Scientist: The target is a bacterial DUF4160 domain-containing protein. Its site is mostly helical, with adjoining loops, and the binder is an antibody Fv.

Target sequence: MPEICRFQGIIIKLIYMDDEKHHKPHVHVYYGEYSASVGIDGEILAGSLPLKQLKLVNAWMILREEELYHAWNNAVRGMSFEKIEPLR

Starting design: VH: QLQLQESGPGLVKPSETLTLTCTVSGGPVITITSQLVWIRQPPGKGLEWIGHILSSGTTNYNPSLKSRVTVSVDTSKNQFSLKLNSVAATDTALYYCAREDVRDYMELRVIWGQGTLVTVSS VL: QSALTQPASVSGSPGQSITISCTGTSSDIGANDAVSWYQQHPGKAPELMIYKVSTRPSGVSDRFSGSKSGNTASLTISGLQAEDEADYYCSSWTSGYVLVFGGGTKLTVL

Modelled complex:
Amino acid sequence: MPEICRFQGIIIKLIYMDDEKHHKPHVHVYYGEYSASVGIDGEILAGSLPLKQLKLVNAWMILREEELYHAWNNAVRGMSFEKIEPLR
Amino acid sequence: QLQLQESGPGLVKPSETLTLTCTVSGGPVITITSQLVWIRQPPGKGLEWIGHILSSGTTNYNPSLKSRVTVSVDTSKNQFSLKLNSVAATDTALYYCAREDVRDYMELRVIWGQGTLVTVSS
Amino acid sequence: QSALTQPASVSGSPGQSITISCTGTSSDIGANDAVSWYQQHPGKAPELMIYKVSTRPSGVSDRFSGSKSGNTASLTISGLQAEDEADYYCSSWTSGYVLVFGGGTKLTVL
Repeated sequence: MPEICRFQGIIIKLIYMDDEKHHKPHVHVYYGEYSASVGIDGEILAGSLPLKQLKLVNAWMILREEELYHAWNNAVRGMSFEKIEPLR
Repeated sequence: QLQLQESGPGLVKPSETLTLTCTVSGGPVITITSQLVWIRQPPGKGLEWIGHILSSGTTNYNPSLKSRVTVSVDTSKNQFSLKLNSVAATDTALYYCAREDVRDYMELRVIWGQGTLVTVSS
Repeated sequence: QSALTQPASVSGSPGQSITISCTGTSSDIGANDAVSWYQQHPGKAPELMIYKVSTRPSGVSDRFSGSKSGNTASLTISGLQAEDEADYYCSSWTSGYVLVFGGGTKLTVL
């Protein structure tokens, strides 16, 4: 399962794909009918989220930066990764 | 151009501690997407993974060496090191340092040092 | 901790395809898709040819391809050339987060 975290109606997935258009470590974020691709550095790569949810995702990524890069490094190698604790 | 260079003694006596240092030039020794690795190759034999250290400080080691091995990073000197305690003749090998990176292109790359031969004399 | 099993040697003629096998267990090759292949010419450091079972890093010829089925990974070299003569090592991450190499295969181009 590519889901790495969910909280407050936000679903975050880490999906590594060889033909991915985005050229840096990133996550895919879903909230209701919204979706976005967001770099682990906080840059929106595609799509959009409501402002509140984007701020929550960015706060979570700042707090979990090392865990996110670890998960990305595993995904690049074809290894599994553990889910990350949600923002409280 | 990121480059790695091993340094250390070429000859170590049995039961002593082998210490090798890898000096990184052309960039930071470690980044959040990199792993620092030690690998060895006994003369005429295959590759053996010794262990690695991540930017978090997490280390994992080959179970056959785990009780004797320590890998560490010194960011102030832009170096990382291997310490192998209680060496024996079977520790004679060509020792490589390496850095595995995940680049902005989402591509794994491995940069190797030149290798340094360590002989454990009997 | 056992090494991954590779044939000691393989040979082929220029222009042919050859395959090198790498057999492990459910704790390494069977545990994930974290298989890599390295090429080592005499006197030189190994070079990464394949990672994540079948992915080629930039600069590696498309004559090199990788696959796996169950606990066995394979490296295939098509259009064999003289410069392909080298030692080849597979590696796999284990479920315990350690790396294991195969014993190596000497490829001879006749």

How do the two fit together?

Colleague: Every structure and change in binding here is computed, not measured at the bench. Numbering is sequential along each chain, and I call the antibody's residues heavy or light.

Heavy Glu100 forms a salt bridge with target Arg77, which heavy Leu108, light Lys52 and light Trp93 surround. The light chain also covers target Gly78 and Met79, while heavy CDR-H1 lies against the helix carrying target Glu65, Glu66 and Tyr69. This design is our baseline until a variant beats it.

Scientist: What happens with heavy Ile32 to Asn, heavy Leu108 to Asp and light Lys52 to Leu?

Colleague: That comes out far behind in the prediction. In the baseline, heavy Ile32 rests on that helix, heavy Leu108 touches target Arg77, and light Lys52 pairs with target Asp18. Losing two hydrophobic side chains and a salt bridge could explain it, but the variant has no reliable placement to inspect.

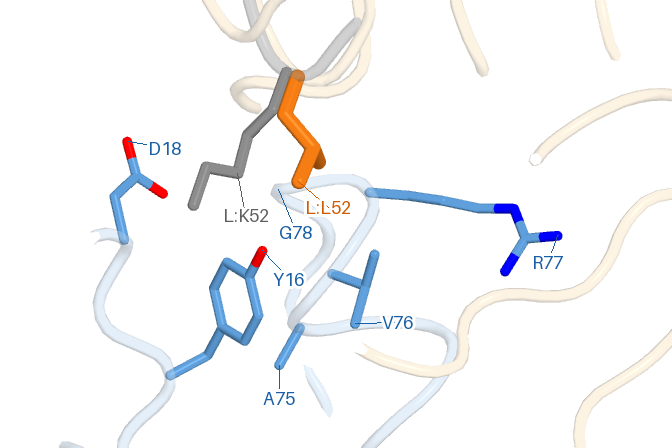
Light Lys52 to Leu, overlaid on the earlier pose, with the old side chain gray, the new one orange and target residues including Tyr16, Asp18 and Arg77 blue. Each close-up shows one of several predicted models, with close polar atoms joined by dashes; the description keeps to bonds found in a majority of the models.

Scientist: And heavy Ile32 to Gly, Asp104 to Pro and Met106 to Arg?

Colleague: It is predicted to bind more weakly. Heavy Met106, in CDR-H3, lies against target His23, Lys24 and Trp72, while heavy Asp104 grazes His23. The new contacts are uncertain. Glycine removes the side chain that meets the helix, and proline may constrain CDR-H3.

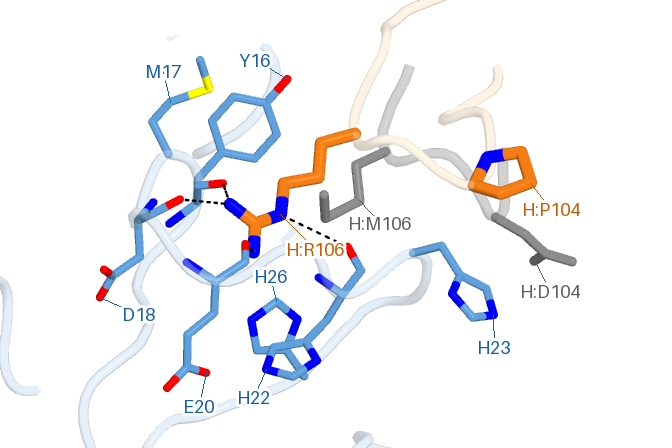
Heavy Met106 to Arg and Asp104 to Pro, with target Tyr16, Glu20 and His23.

Scientist: What about heavy Met106 to Gln alone?

Colleague: Predicted binding is about unchanged, so the baseline stays. Glutamine keeps the contact with target His23 but loses Lys24, Trp72 and a backbone hydrogen bond to Tyr16. Those contacts seem dispensable in this setting.

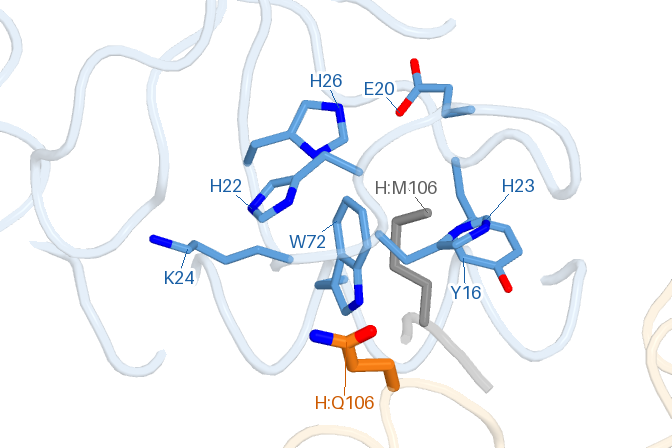
Heavy Met106 to Gln, with target Tyr16, His23, Lys24 and Trp72.

Scientist: Suppose we combine heavy Thr33 to Tyr, Met106 to Val and Leu108 to Lys.

Colleague: That is a predicted loss. It alters the side chains meeting target Tyr69, Trp72 and Arg77, respectively. Lysine beside Arg77 may bring charge repulsion, though without a dependable structure or separate swaps, the cause stays open.

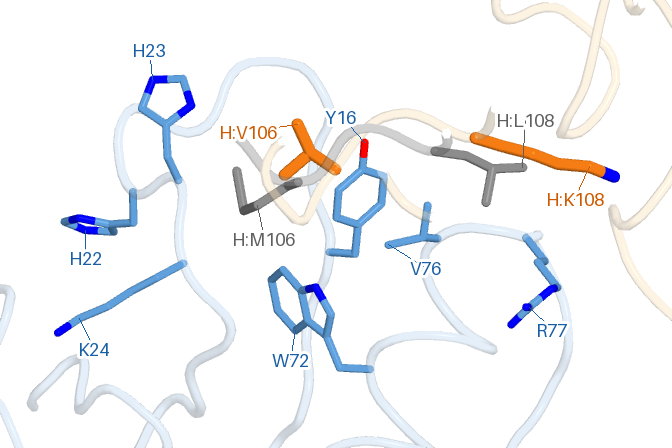
Heavy Met106 to Val and Leu108 to Lys, with target His23, Trp72 and Arg77.

Scientist: How does light Lys52 to Arg fare, in CDR-L2?

Colleague: It comes out ahead in the prediction and becomes the baseline. Arginine gives up the salt bridge to target Asp18, but stays against Tyr16, Arg77 and Gly78 and adds hydrogen bonds to Tyr16 and the Val76 backbone. Its broad guanidinium group probably helps by reaching both partners. Elsewhere, heavy Gln35 now meets target Arg77.

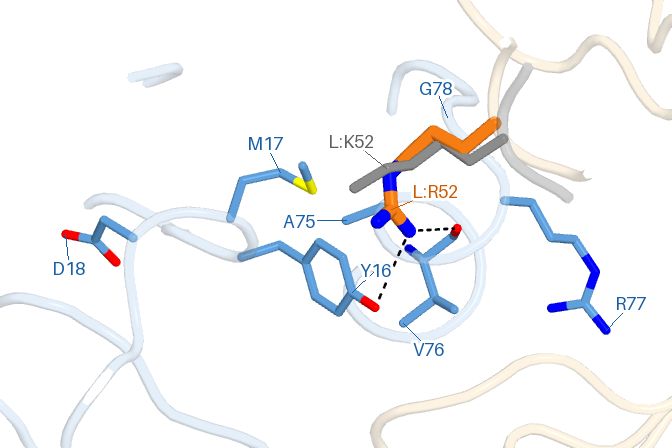
Light Lys52 to Arg, with target Tyr16, Asp18, Val76 and Arg77.

Scientist: Then heavy Glu100 to Trp, in CDR-H3?

Colleague: That is expected to be a weaker binder. The salt bridge with target Arg77 gives way to a glancing contact, and heavy Gln35 loses touch with Arg77 too. An aromatic ring can stack on arginine, but here it seems a poor substitute for a negative charge.

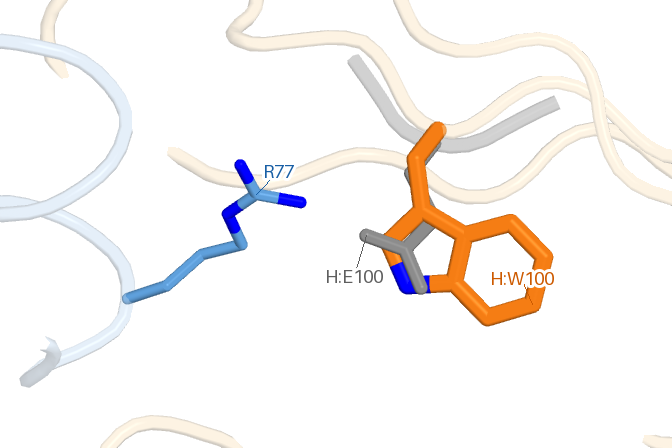
Heavy Glu100 to Trp, with target Arg77.

Scientist: What does light Arg52 to Tyr do?

Colleague: It brings a large predicted loss, with no trustworthy pose. A rigid, neutral ring presumably cannot reproduce arginine's hydrogen bonds to target Tyr16 and Val76, or lysine's earlier pairing with Asp18.

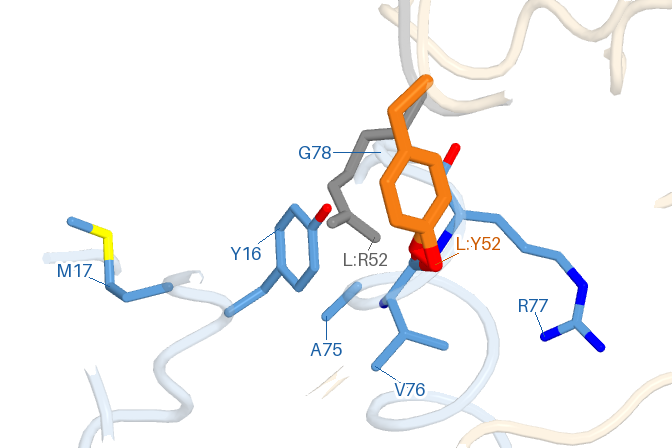
Light Arg52 to Tyr, with target Tyr16, Val76, Arg77 and Gly78.

Scientist: Take heavy Met106 to Lys, with light Arg52 to Lys and light Thr55 to Lys.

Colleague: The combination is predicted to bind more tightly, and all three swaps carry forward. Light Lys52 regains its salt bridge to target Asp18, and light Lys55 brushes Asp18 where threonine had no lasting contact. Heavy Lys106 leaves target His23 and Trp72 to lie against Tyr16, keeping its backbone hydrogen bond. Extra positive charge may suit the target's acidic stretch from Asp18 to Glu20, though this round isolates no swap.

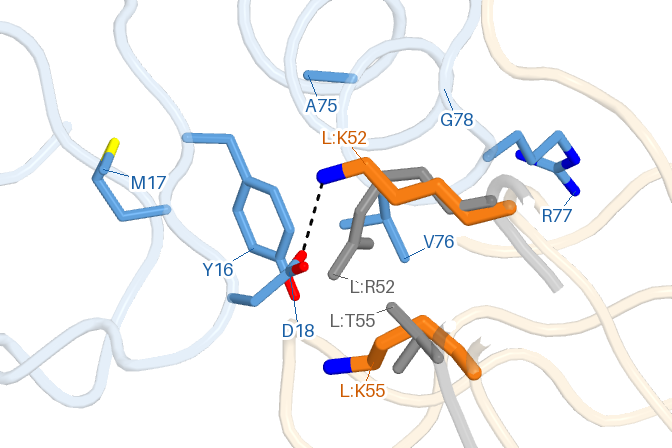
Light Arg52 to Lys and Thr55 to Lys, with target Tyr16, Asp18 and Arg77.

Scientist: And heavy Ile32 to Arg?

Colleague: It is a poorer predicted binder. Arginine gains a salt bridge with target Glu65 and keeps Tyr69, but loses Glu66, while heavy Val102 comes away from target Asn73. The new charge pair may not make up for isoleucine's compact fit.

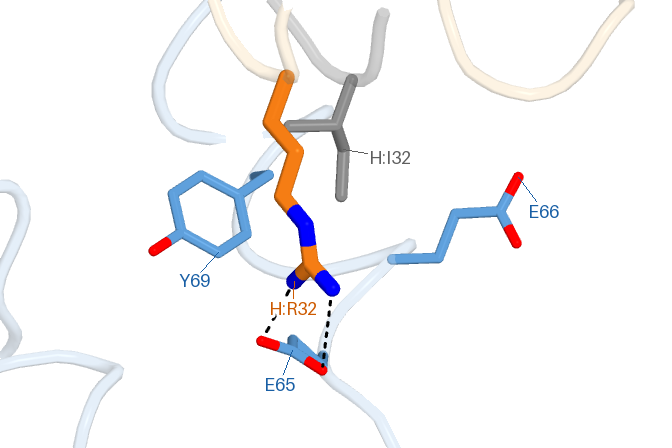
Heavy Ile32 to Arg, with target Glu65, Glu66 and Tyr69.

Scientist: What of heavy Ser55 to Phe, light Lys55 to Tyr and light Trp93 to Met?

Colleague: Together they come out behind in the prediction. Heavy Ser55, in CDR-H2, hydrogen-bonds to target Glu66, whereas phenylalanine finds no stable partner. Light Tyr55 gains a hydrogen bond to target Asp18, and light Met93 still touches target Met79. Heavy-chain contacts with target Trp72 and Asn73 also disappear, so the losses may outweigh the additions.

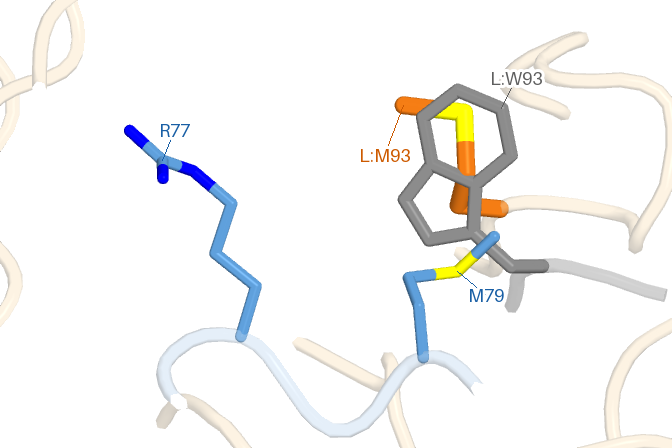
Light Trp93 to Met, with target Arg77 and Met79.

Scientist: What if the only swap is heavy Lys106 to Met?

Colleague: Binding is predicted to weaken, so lysine stays. Methionine keeps target Tyr16 and adds His23, Lys24 and Trp72, although heavy Tyr105 loses target Lys24. The contacts alone don't explain the result.

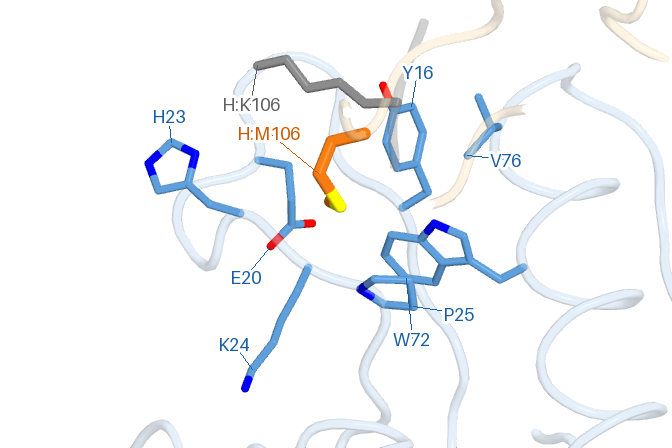
Heavy Lys106 to Met, with target Tyr16, His23, Lys24 and Trp72.

Scientist: How about heavy Arg103 to Leu, heavy Lys106 to Met and light Tyr97 to Glu?

Colleague: That is a predicted gain, and it becomes the baseline. In CDR-L3, light Tyr97 touched target Met79 and Glu82; glutamate keeps Met79 and hydrogen-bonds to His70 and Asn74. Heavy Met106 trades target Tyr16 for Asp19, Glu20, Trp72 and Val76. Heavy position 103 has no consistent contact before or after. The new hydrogen bonds are a plausible cause, and since methionine alone was a predicted loss, its companions probably matter.

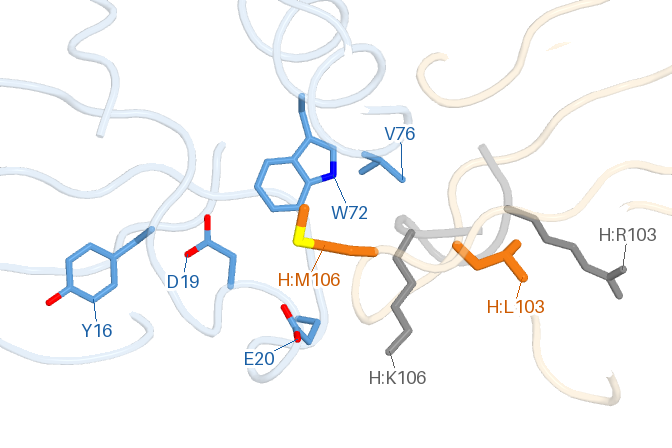
Heavy Lys106 to Met and Arg103 to Leu, with target Asp19, Glu20, Trp72 and Val76.

Scientist: Now consider heavy Ile32 to Arg, Gln35 to Tyr and Asp104 to Pro.

Colleague: The prediction puts it behind the baseline. Arginine forms salt bridges with target Glu65 and Glu66, tyrosine adds Asn73 to glutamine's contact with Arg77, and proline keeps His23. However, heavy Val102 loses target Asn73, and light Ala34 loses target Gly78 and Met79. The local additions may come at the expense of the wider fit.

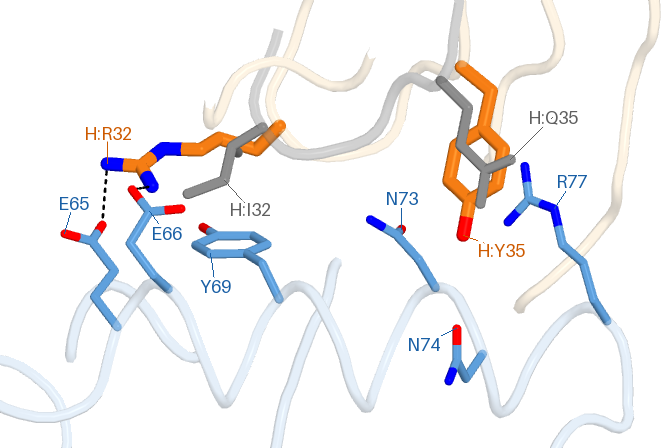
Heavy Ile32 to Arg and Gln35 to Tyr, with target Glu65, Glu66, Asn73 and Arg77.

Scientist: And heavy Thr33 to His, light Lys52 to Trp and light Trp93 to Glu?

Colleague: That is expected to be a much weaker binder. In the baseline, heavy Thr33 meets target Tyr69, and both light residues flank target Arg77. The variant's position is uncertain, but tryptophan may crowd one flank while glutamate strips aromatic cover from the other.

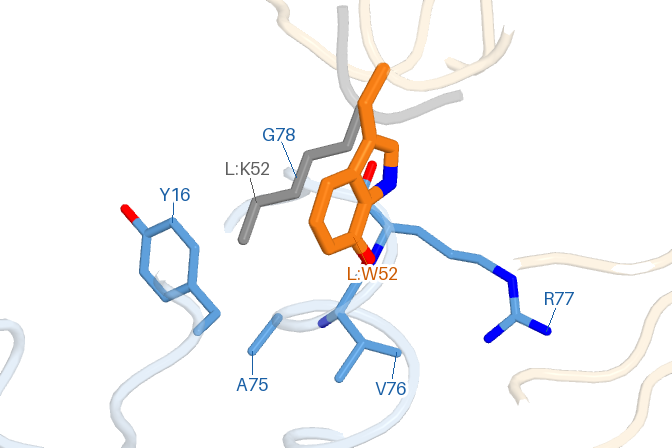
Light Lys52 to Trp, with target Tyr16, Arg77 and Gly78.

Scientist: Where do heavy Glu100 to Tyr, light Trp93 to Met and light Glu97 to His land?

Colleague: Far behind in the prediction, with no settled pose. The swaps remove the carboxylate paired with target Arg77, the ring against Arg77 and Met79, and the carboxylate bonded to His70 and Asn74. Any of these could contribute.

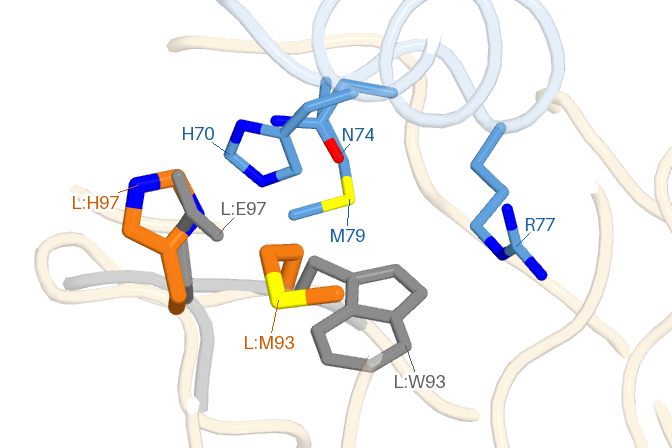
Light Glu97 to His and Trp93 to Met, overlaid on the earlier pose, with target His70, Asn74, Arg77 and Met79.

Scientist: What about heavy Glu100 to Tyr with heavy Asp104 to Ser and light Tyr51 to Thr?

Colleague: It is a far poorer predicted binder. Heavy Asp104 touched target His23, and light Tyr51, in the framework, only skimmed target Val76. The new contacts can't be read reliably, but losing the salt bridge to target Arg77 is a likely cause, consistent with the other replacements of heavy Glu100.

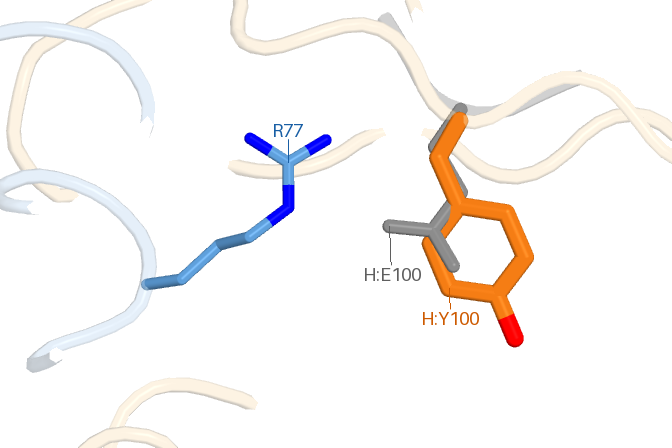
Heavy Glu100 to Tyr, overlaid on the earlier pose, with target Arg77.

Scientist: And heavy Thr33 to Asn, heavy Met106 to Lys and light Asp33 to Val?

Colleague: This round gives a predicted loss, and the antibody shifts on the target. Heavy Asn33 hydrogen-bonds to target Asn73 and Arg77 instead of touching Tyr69. Heavy Lys106 gives up methionine's packing and merely grazes target Tyr16 and Val76. In CDR-L1, light Val33 loses the backbone hydrogen bond to target Gly78, suggesting that even backbone contacts depend on how side chains seat the loops.

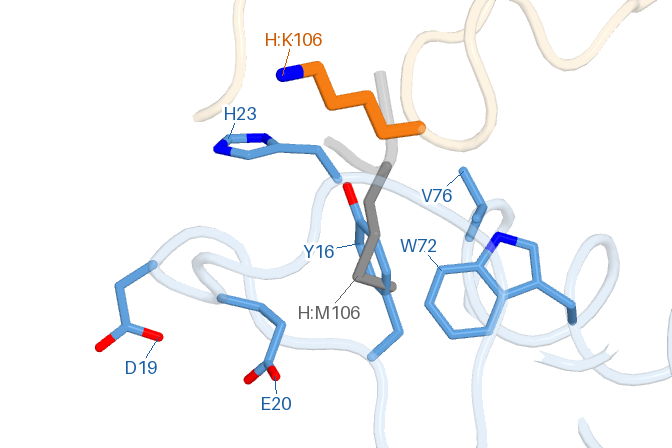
Heavy Met106 to Lys, with target Tyr16, Glu20, Trp72 and Val76.

Scientist: Which design is best overall?

Colleague: The one that differs from the start by heavy Arg103 to Leu, light Thr55 to Lys and light Tyr97 to Glu. It is predicted to bind far more tightly than the start, and its interface is modelled with confidence.

Its sequence is: VH: QLQLQESGPGLVKPSETLTLTCTVSGGPVITITSQLVWIRQPPGKGLEWIGHILSSGTTNYNPSLKSRVTVSVDTSKNQFSLKLNSVAATDTALYYCAREDVLDYMELRVIWGQGTLVTVSS VL: QSALTQPASVSGSPGQSITISCTGTSSDIGANDAVSWYQQHPGKAPELMIYKVSKRPSGVSDRFSGSKSGNTASLTISGLQAEDEADYYCSSWTSGEVLVFGGGTKLTVL

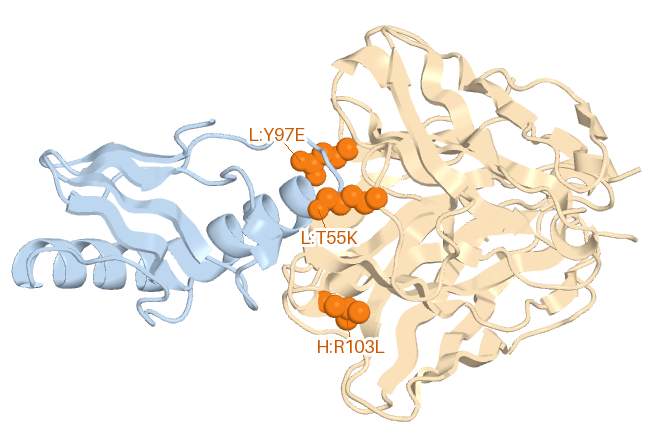
The whole final complex, with the target pale blue, the binder pale orange and side chains that differ from the start as orange spheres.

Scientist: So what does this target want from a binder?

Colleague: The predictions favor enclosing target Arg77, with a negative charge at heavy 100 and packing from heavy Gln35, heavy Leu108 and light Trp93. At light 52 they favor a long, flexible, positive side chain. Arginine leads in the direct comparison, though the best design has lysine. Next door, light Asp33 and Ala34 hold the target's Gly78 and Met79 loop.

Around that core, they favor compact, hydrophobic isoleucine at heavy 32. The best design also has light Glu97 bonding to target His70 and Asn74, and light Lys55 forming a salt bridge with target Glu20, though neither swap appears alone. Heavy 106 suits methionine or lysine, depending on the rest of the design.

The predictions argue against aromatic rings at heavy 100 or light 52, and against arginine at heavy 32, where added salt bridges come with lost packing elsewhere.